# Designing a nanobody against a stage 0 sporulation protein A homolog

Target, a stage 0 sporulation protein A homolog from Eubacteriales: MDNEKTVLIIDNGSEIIYNLKLVLWNLGCMIYESGKEDESITYIVTKKPEIIFISLDTAKTDDFALLHKIRELHDCLLIVYSNGISREELEHCINASVNEVLLNPEAQLERLRKLVSS

Starting nanobody, numbered sequentially along its chain: QVQLQESGGGLVQAGGSLRLSCAASGTTLSKRYSGWYRQAPGKEREFVATIFVLGSTFYADSVKGRFTISRDNAKNTVYLQMNSLKPEDTAVYYCAVGPELGYSGRNKWDYWGQGTQVTVSS

Modelled complex:
Amino acid sequence: MDNEKTVLIIDNGSEIIYNLKLVLWNLGCMIYESGKEDESITYIVTKKPEIIFISLDTAKTDDFALLHKIRELHDCLLIVYSNGISREELEHCINASVNEVLLNPEAQLERLRKLVSS
Amino acid sequence: QVQLQESGGGLVQAGGSLRLSCAASGTTLSKRYSGWYRQAPGKEREFVATIFVLGSTFYADSVKGRFTISRDNAKNTVYLQMNSLKPEDTAVYYCAVGPELGYSGRNKWDYWGQGTQVTVSS
């Protein structure tokens, strides 16, 4: 489609969501955000986002069951973001077929710009 | 059909360096996460390094600071630069690739290479 990407951000209140939203807004994305599983599923089904960002803390919900559920429902670019990640957490992300683990997303403007432009 | 072909293994003295290559055919590495695993005799296969689609890299604690994973999208090849090698690094090294971008994968790692031997002598 055109250069405007539809993005869903799933975040139950992390500090870094504001900076991520600002970056994506400046890049011209259509942004939906959710902090709850039911609302997230509704957005996935109704908006069919091209990119899903999910905070690590939210992805860990129910021993990563939420992350797996999101992947099962929707084939898209799935990105977990955080300011840090353990080896065990990284393995869970790989097990859920996460496409990218993005640390400190506010410092990753060029990577985010390339992602949106593609 | 997807094939991963490792190369660059061999015998090296402790403190030395090697660069492993994993050339892919039948798929595009820029759309998949890639990684390296290793297996020493009598031990389980263990994680070494991963590079994600946008280039984020992660390492096992035992190799952090000594090994560097990279990808050359034009050559469809992922590399493992191994510096300051130790006898404990002796193993068969395997490259692996995950599912294609935007698809739920069948497994964590869709394809594996055949492995290349690295032997570090003291």
């Amino acid at each position: 489609m055109d250069n405007e990407k539809t993005v869903l951000i799933i975040d139950n209140g992390s500090e870094i969501i504001y900076n991520l939203k600002l970056v994506l807004w400046n890049l011209g994305c259509m942004i939906y955000e959710s902090g709850k599983e039911d609302e997230s599923i509704t957005y996935i089904v109704t908006k069919k986002p091209e990119i899903i960002f999910i905070s690590l803390d939210t992805a860990k919900t129910d021993d990563f069951a939420l992350l797996h559920k999101i992947r099962e429902l929707h084939d898209c670019l799935l990105i977990v973001y955080s300011n840090g990640i353990s080896r065990e957490e990284l393995e869970h992300c790989i097990n859920a077929s996460v496409n990218e683990v993005l640390l400190n997303p506010e410092a990753q403007l060029e990577r985010l710009r390339k992602l949106v432009s593609s | 059909q997807v094939q991963l072909q490792e190369s660059g293994g061999g015998l090296v003295q402790a403190g030395g360096s090697l660069r492993l290559s994993c050339a892919a055919s039948g798929t595009t590495l820029s759309k998949r996460y890639s990684g390296w695993y290793r297996q020493a005799p009598g031990k389980e296969r263990e994680f070494v390094a991963t590079i994600f689609v946008l280039g984020s890299t992660f390492y096992a604690d035992s190799v952090k600071g000594r090994f560097t994973i990279s990808r050359d999208n034009a050559k469809n090849t992922v590399y493992l630069q191994m510096n300051s090698l130790k006898p404990e690094d002796t193993a068969v090294y395997y490259c692996a690739v995950g599912p294609e971008l935007g698809y739920s994968g069948r497994n964590k790692w869709d394809y594996w290479g055949q492995g290349t031997q690295v032997t570090v002598s003291s």

Every structure and outcome here is a computational prediction, and none has been confirmed by experiment.

## Round 1: Y33R+V53W+S104R

Modeling suggests that, upon Y33R+V53W+S104R, the binder gains considerable affinity. In CDR3, R104 forms a salt bridge with target D75 and lies along target R71 to H74. In CDR2, the large W53 ring trades valine's contacts with target N99 for target L77, L115 and S118. In CDR1, R33 still touches target I94 but loses tyrosine's hydrogen bond to its backbone. The credit cannot be divided, and all three mutations enter the template, the design on which the next round builds.

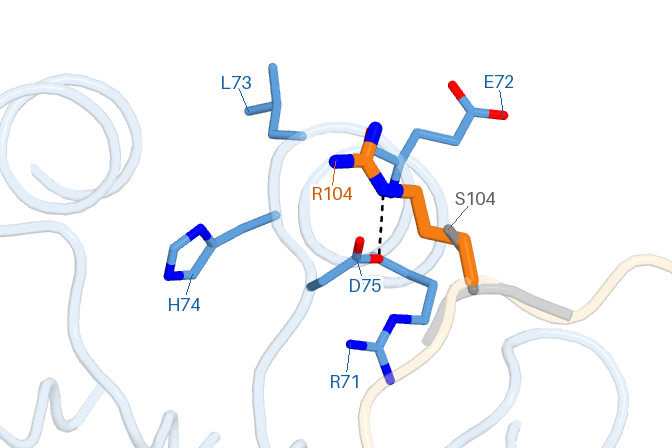
S104R beside target R71 to D75, with the old side chain gray, the new one orange and target residues blue. In every panel, a dashed line is a polar contact in that particular model; a bond that most other predictions lack is treated as absent in the text.

## Round 2: F52R

Predicted consequence of F52R: greatly weakened binding. F52 in CDR2 rests against target L90, E100 and V101, whereas the arginine variant cannot be placed reliably. A charge is probably hard to bury on this largely nonpolar patch. The template keeps F52.

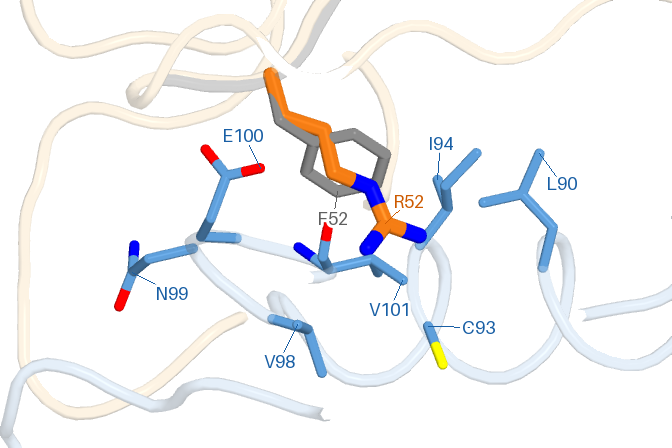
F52R laid onto the earlier pose, near target L90, E100 and V101.

## Round 3: L101A

Once L101A is introduced, the interaction is predicted to strengthen. This CDR3 residue gives up target L77 but still touches target N99. Meanwhile, binder W53 gains a backbone hydrogen bond with target N99, and binder R33 bonds to the target V98 backbone. A smaller side chain may let these neighbors settle. A101 joins the template.

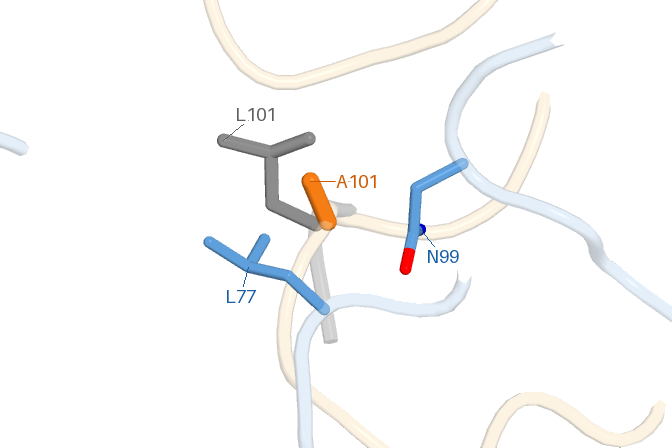
L101A near target L77 and N99.

## Round 4: F52L

Modeling suggests that, upon F52L, the binder loses affinity. Leucine retains target E100 and V101 but no longer reaches target L90, which binder F47 also releases. Hydrophobicity alone seems insufficient without the ring's reach. F52 stays.

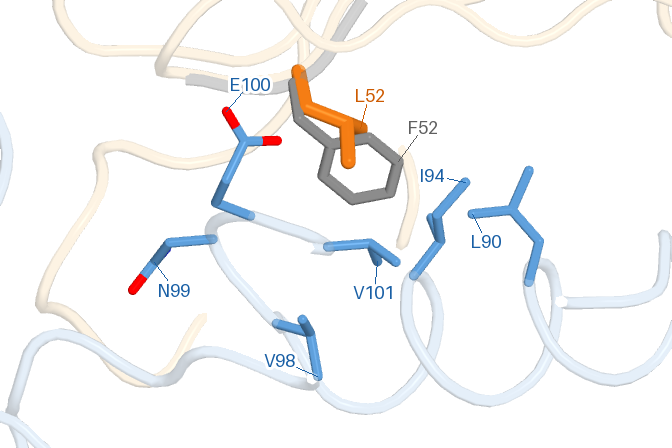
F52L with target L90, E100 and V101.

## Round 5: L54E+S56Q+R104Q

Predicted consequence of L54E+S56Q+R104Q: much weaker binding. In CDR2, E54 stops packing against target E100, and Q56 loses serine's hydrogen bonds to target E100 and V101. Neutral Q104 cannot form the salt bridge with target D75. Any of these could contribute, and none is kept.

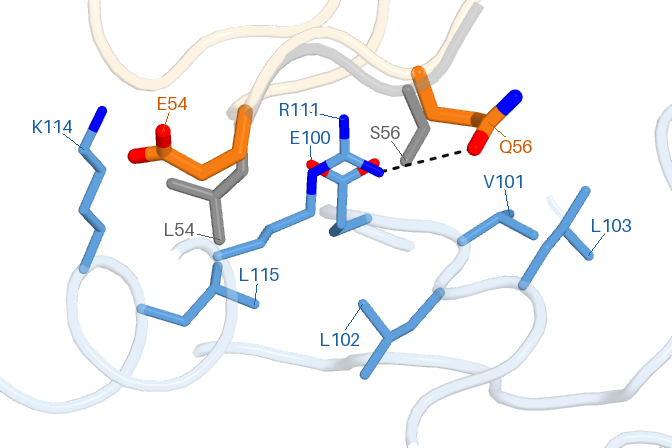
L54E+S56Q near target E100, V101, R111 and L115.

## Round 6: R33S+F52L+N107I

Once R33S+F52L+N107I is introduced, the interaction is predicted to weaken sharply, and no dependable pose emerges. In the template, R33 contacts target I94 and V98, and the backbone of N107 in CDR3 bonds to target S97. F52L is already unfavorable alone, and shortening R33 may add to the cost. The template stands.

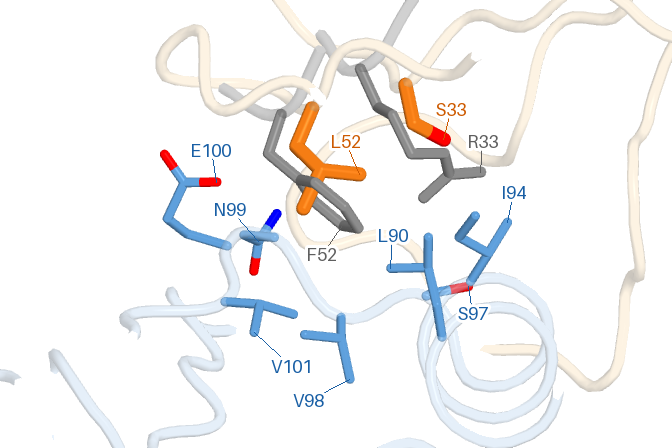
R33S+F52L near target L90, I94, V98 and V101.

## Round 7: L54I

Modeling suggests that, upon L54I, the binder loses affinity. Isoleucine touches more of the target helix, adding R111 and K114, but its backbone no longer bonds to target R111. The backbone bond between binder W53 and target N99 also disappears. Branching close to the main chain may disturb the loop, so L54 remains.

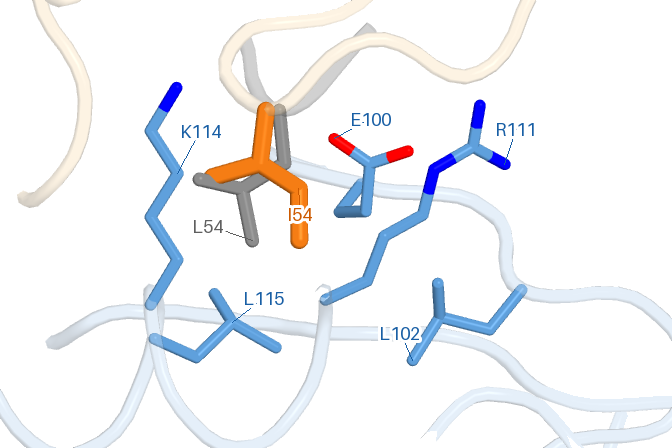
L54I among target E100, R111, K114 and L115.

## Round 8: T50I

Predicted consequence of T50I: strengthened binding. Threonine at this CDR2 position only grazes target L90 and I94. Isoleucine packs against target I94, and binder R33 gains a hydrogen bond to that residue's backbone. Replacing a hydroxyl with a larger nonpolar group plausibly fills a hydrophobic gap. I50 is carried forward.

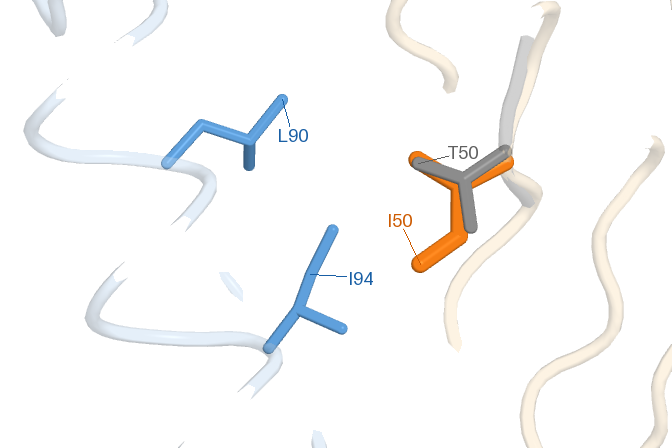
T50I facing target L90 and I94.

## Round 9: W53R+L54Y+N107P

Once W53R+L54Y+N107P is introduced, the interaction is predicted to weaken greatly. R53 retains target L77 but loses tryptophan's contacts with target L115 and S118. P107, lacking a backbone NH, loses the bond to target S97. Y54 adds a hydrogen bond to target S118, but the combination is discarded.

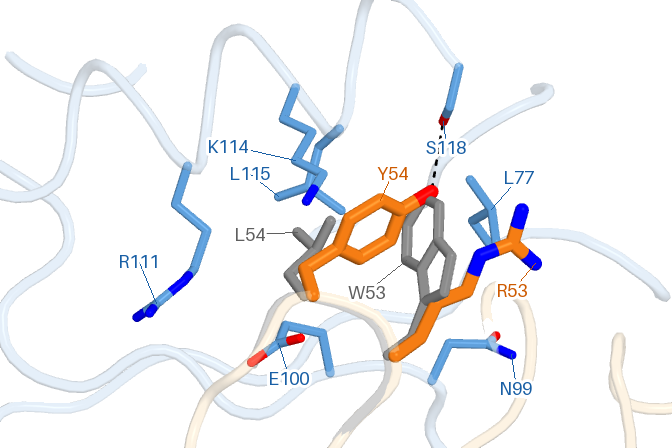
W53R+L54Y near target L77, L115 and S118.

## Round 10: R33Y+F52L+R104A

Modeling suggests that, upon R33Y+F52L+R104A, the binder loses much affinity. Y33 lacks arginine's bonds to the backbone of target I94 and V98, L52 again misses target L90, and A104 forfeits the salt bridge with target D75. With losses at separate sites, blame cannot be apportioned. The template is unchanged.

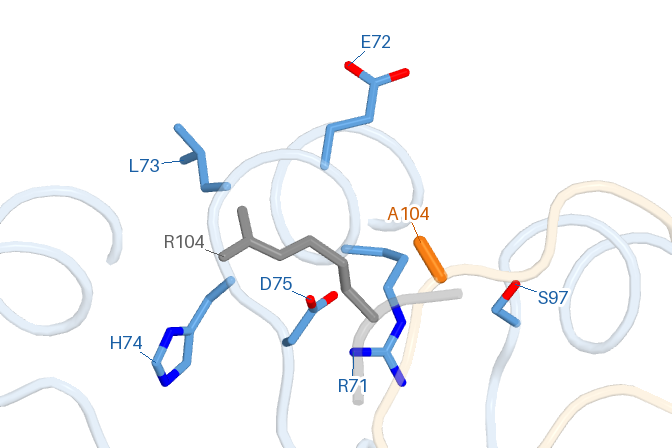
R104A beside target R71 to D75.

## Round 11: F58E+Y59F+G105L

Predicted consequence of F58E+Y59F+G105L: severely weakened binding. The model finds no convincing arrangement of the pair. In the template, F58 in CDR2 covers target I85, L90, V101 and L103, while binder Y59 and G105 contribute little direct contact. Placing a carboxylate on that hydrophobic surface is a likely culprit, though it is not tested alone. None is retained.

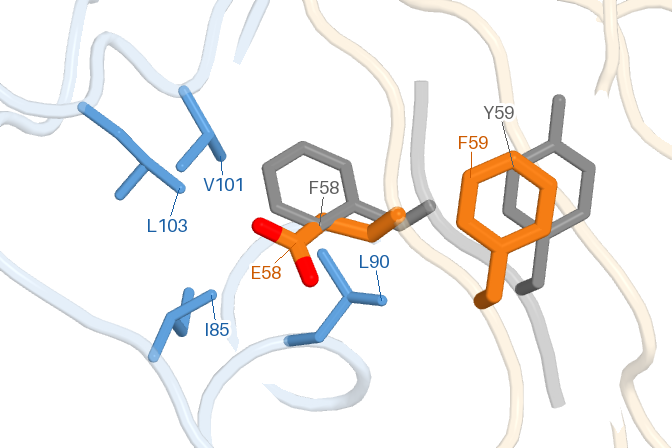
F58E+Y59F near target I85, L90, V101 and L103.

## Round 12: R33I

Once R33I is introduced, the interaction is predicted to weaken markedly. Arginine packs against target I94 and S97 and bonds to the backbone of target I94 and V98. Isoleucine merely brushes target V98 and N99. The site appears to favor a long side chain that can donate hydrogen bonds, and R33 stays.

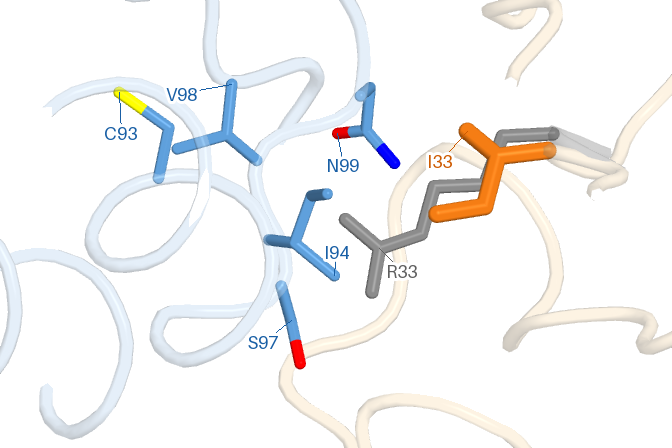
R33I near target I94, S97, V98 and N99.

## Round 13: F52W+L54I+Y103R

Modeling suggests that, upon F52W+L54I+Y103R, the binder loses substantial affinity. W52 extends its contacts to target C93, I94 and V98, while I54 again loses the backbone bond to target R111. Position 103 in CDR3 remains peripheral. More contact need not mean a better fit, although the presence of L54I prevents a verdict on tryptophan itself. The template is retained.

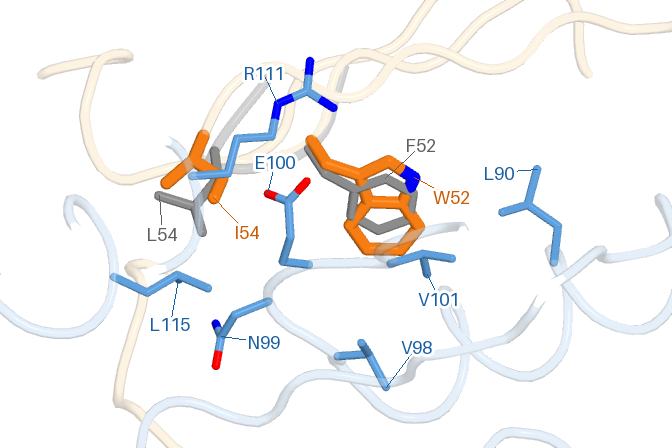
F52W+L54I near target L90, V98, E100 and R111.

## Round 14: N107D

Predicted consequence of N107D: essentially preserved binding. Both residues bond to target S97 through their own backbone, which may explain why the added charge matters little. With no clear gain, the template keeps N107.

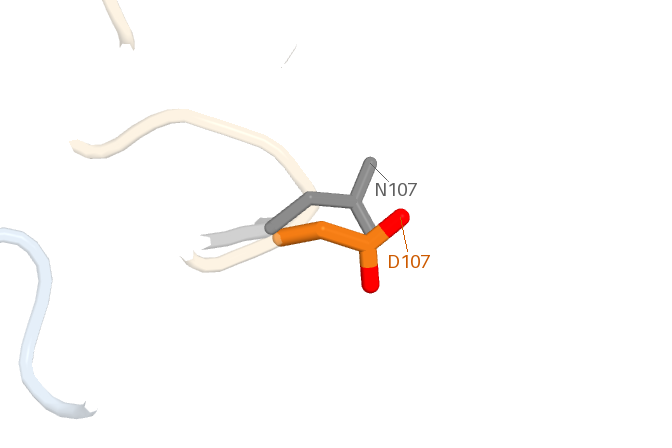
N107D, with no target residue close enough to be drawn.

## Round 15: K108L

Once K108L is introduced, the interaction is predicted to weaken considerably. Leucine at this CDR3 position still packs against target I94 and N95 but cannot make lysine's hydrogen bond to the latter. Binder R33 and W53 also lose hydrogen bonds, suggesting that the polar tip helps position the wider interface. K108 remains.

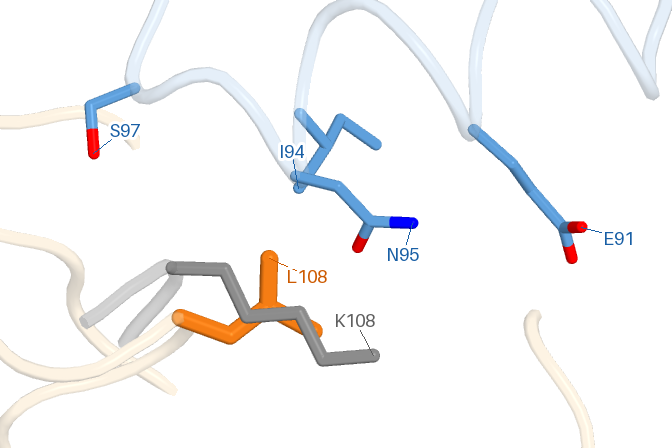
K108L near target E91, I94 and N95.

## Round 16: F52N+F58Y+N107T

Modeling suggests that, upon F52N+F58Y+N107T, the binder loses much of its affinity. Its placement becomes uncertain, so new contacts cannot be assigned. Binder F52 and F58 both normally cover target L90 and V101, and making them more polar may undermine this shared patch. The mutations are dropped.

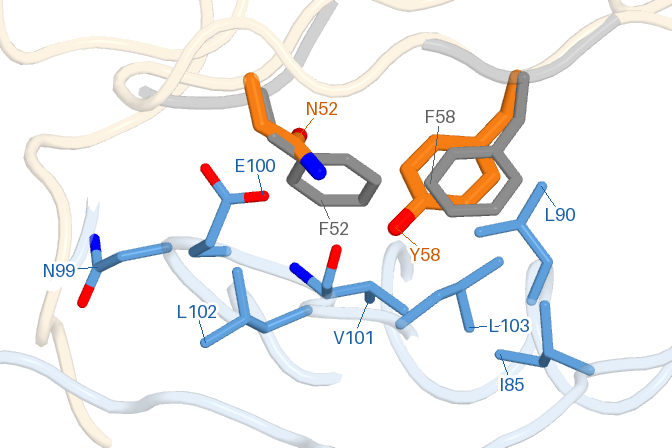
F52N+F58Y laid onto the earlier pose, near target I85, L90, V101 and L103.

## Round 17: R104T

Predicted consequence of R104T: weakened binding. Threonine hydrogen-bonds to target D75 but loses the salt bridge and the contacts with target R71 and E72. Arginine's charge and length both plausibly help along this acidic stretch, so R104 stays.

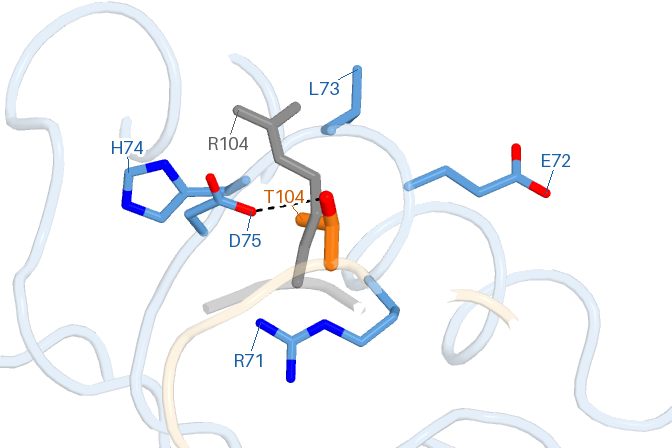
R104T beside target R71 to D75.

## Round 18: S56H+A101L+G102R

Once S56H+A101L+G102R is introduced, the interaction is predicted to weaken greatly. H56 keeps a hydrogen bond to target E100 but loses those to target V101 and R111. Binder L101 reverses an earlier favorable mutation. Binder R102 loses glycine's backbone bond with target C76 and brings a positive charge near target K5. All are plausible costs, and the template stands.

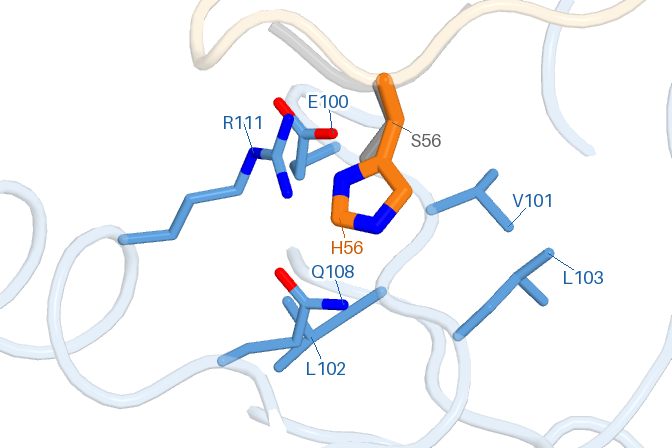
S56H near target E100, V101, L102 and R111.

## The resulting design

The best design carries Y33R+T50I+V53W+L101A+S104R. It is predicted to bind far better than the starting nanobody, with a confidently modeled interface.

Final sequence: QVQLQESGGGLVQAGGSLRLSCAASGTTLSKRRSGWYRQAPGKEREFVAIIFWLGSTFYADSVKGRFTISRDNAKNTVYLQMNSLKPEDTAVYYCAVGPEAGYRGRNKWDYWGQGTQVTVSS

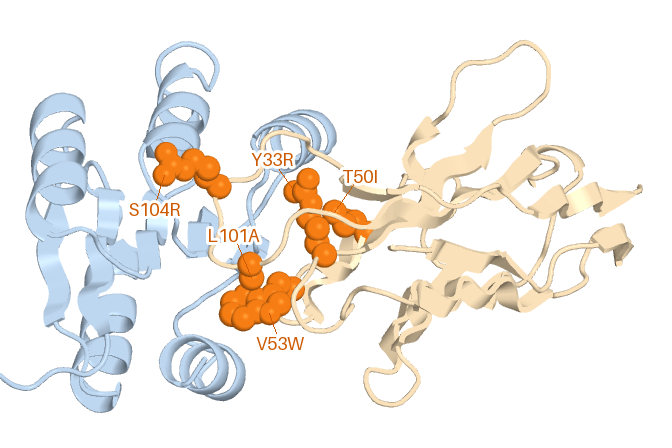
The final complex, with the target pale blue, the binder pale orange and side chains that differ from the start as orange spheres.

## What this target wants from a binder

The predictions favor a hydrophobic center. Binder F52 and F58 cover target L90 and V101, supported by framework F47, while binder I50 and W109 pack against target I94. Nearby, binder W53 spans target L77 and L115, although its benefit is never isolated.

Around this center, the predictions favor long, positively charged binder side chains: R33 for the backbone of target I94 and V98, R104 for target D75, and K108 for target N95. Binder L54 and the small S56 maintain hydrogen bonds to target E100 and R111. Alanine suits binder position 101 better than leucine, G102 pairs with the target C76 backbone, and binder position 107 accepts asparagine or aspartate.

The predictions argue against charge or a smaller side chain at binder position 52, isoleucine at 54, and replacing R33, R104 or K108 with shorter, uncharged residues. Polar residues at binder position 58 and bulk at 56 or 102 also look risky, though that evidence comes only from combined mutations.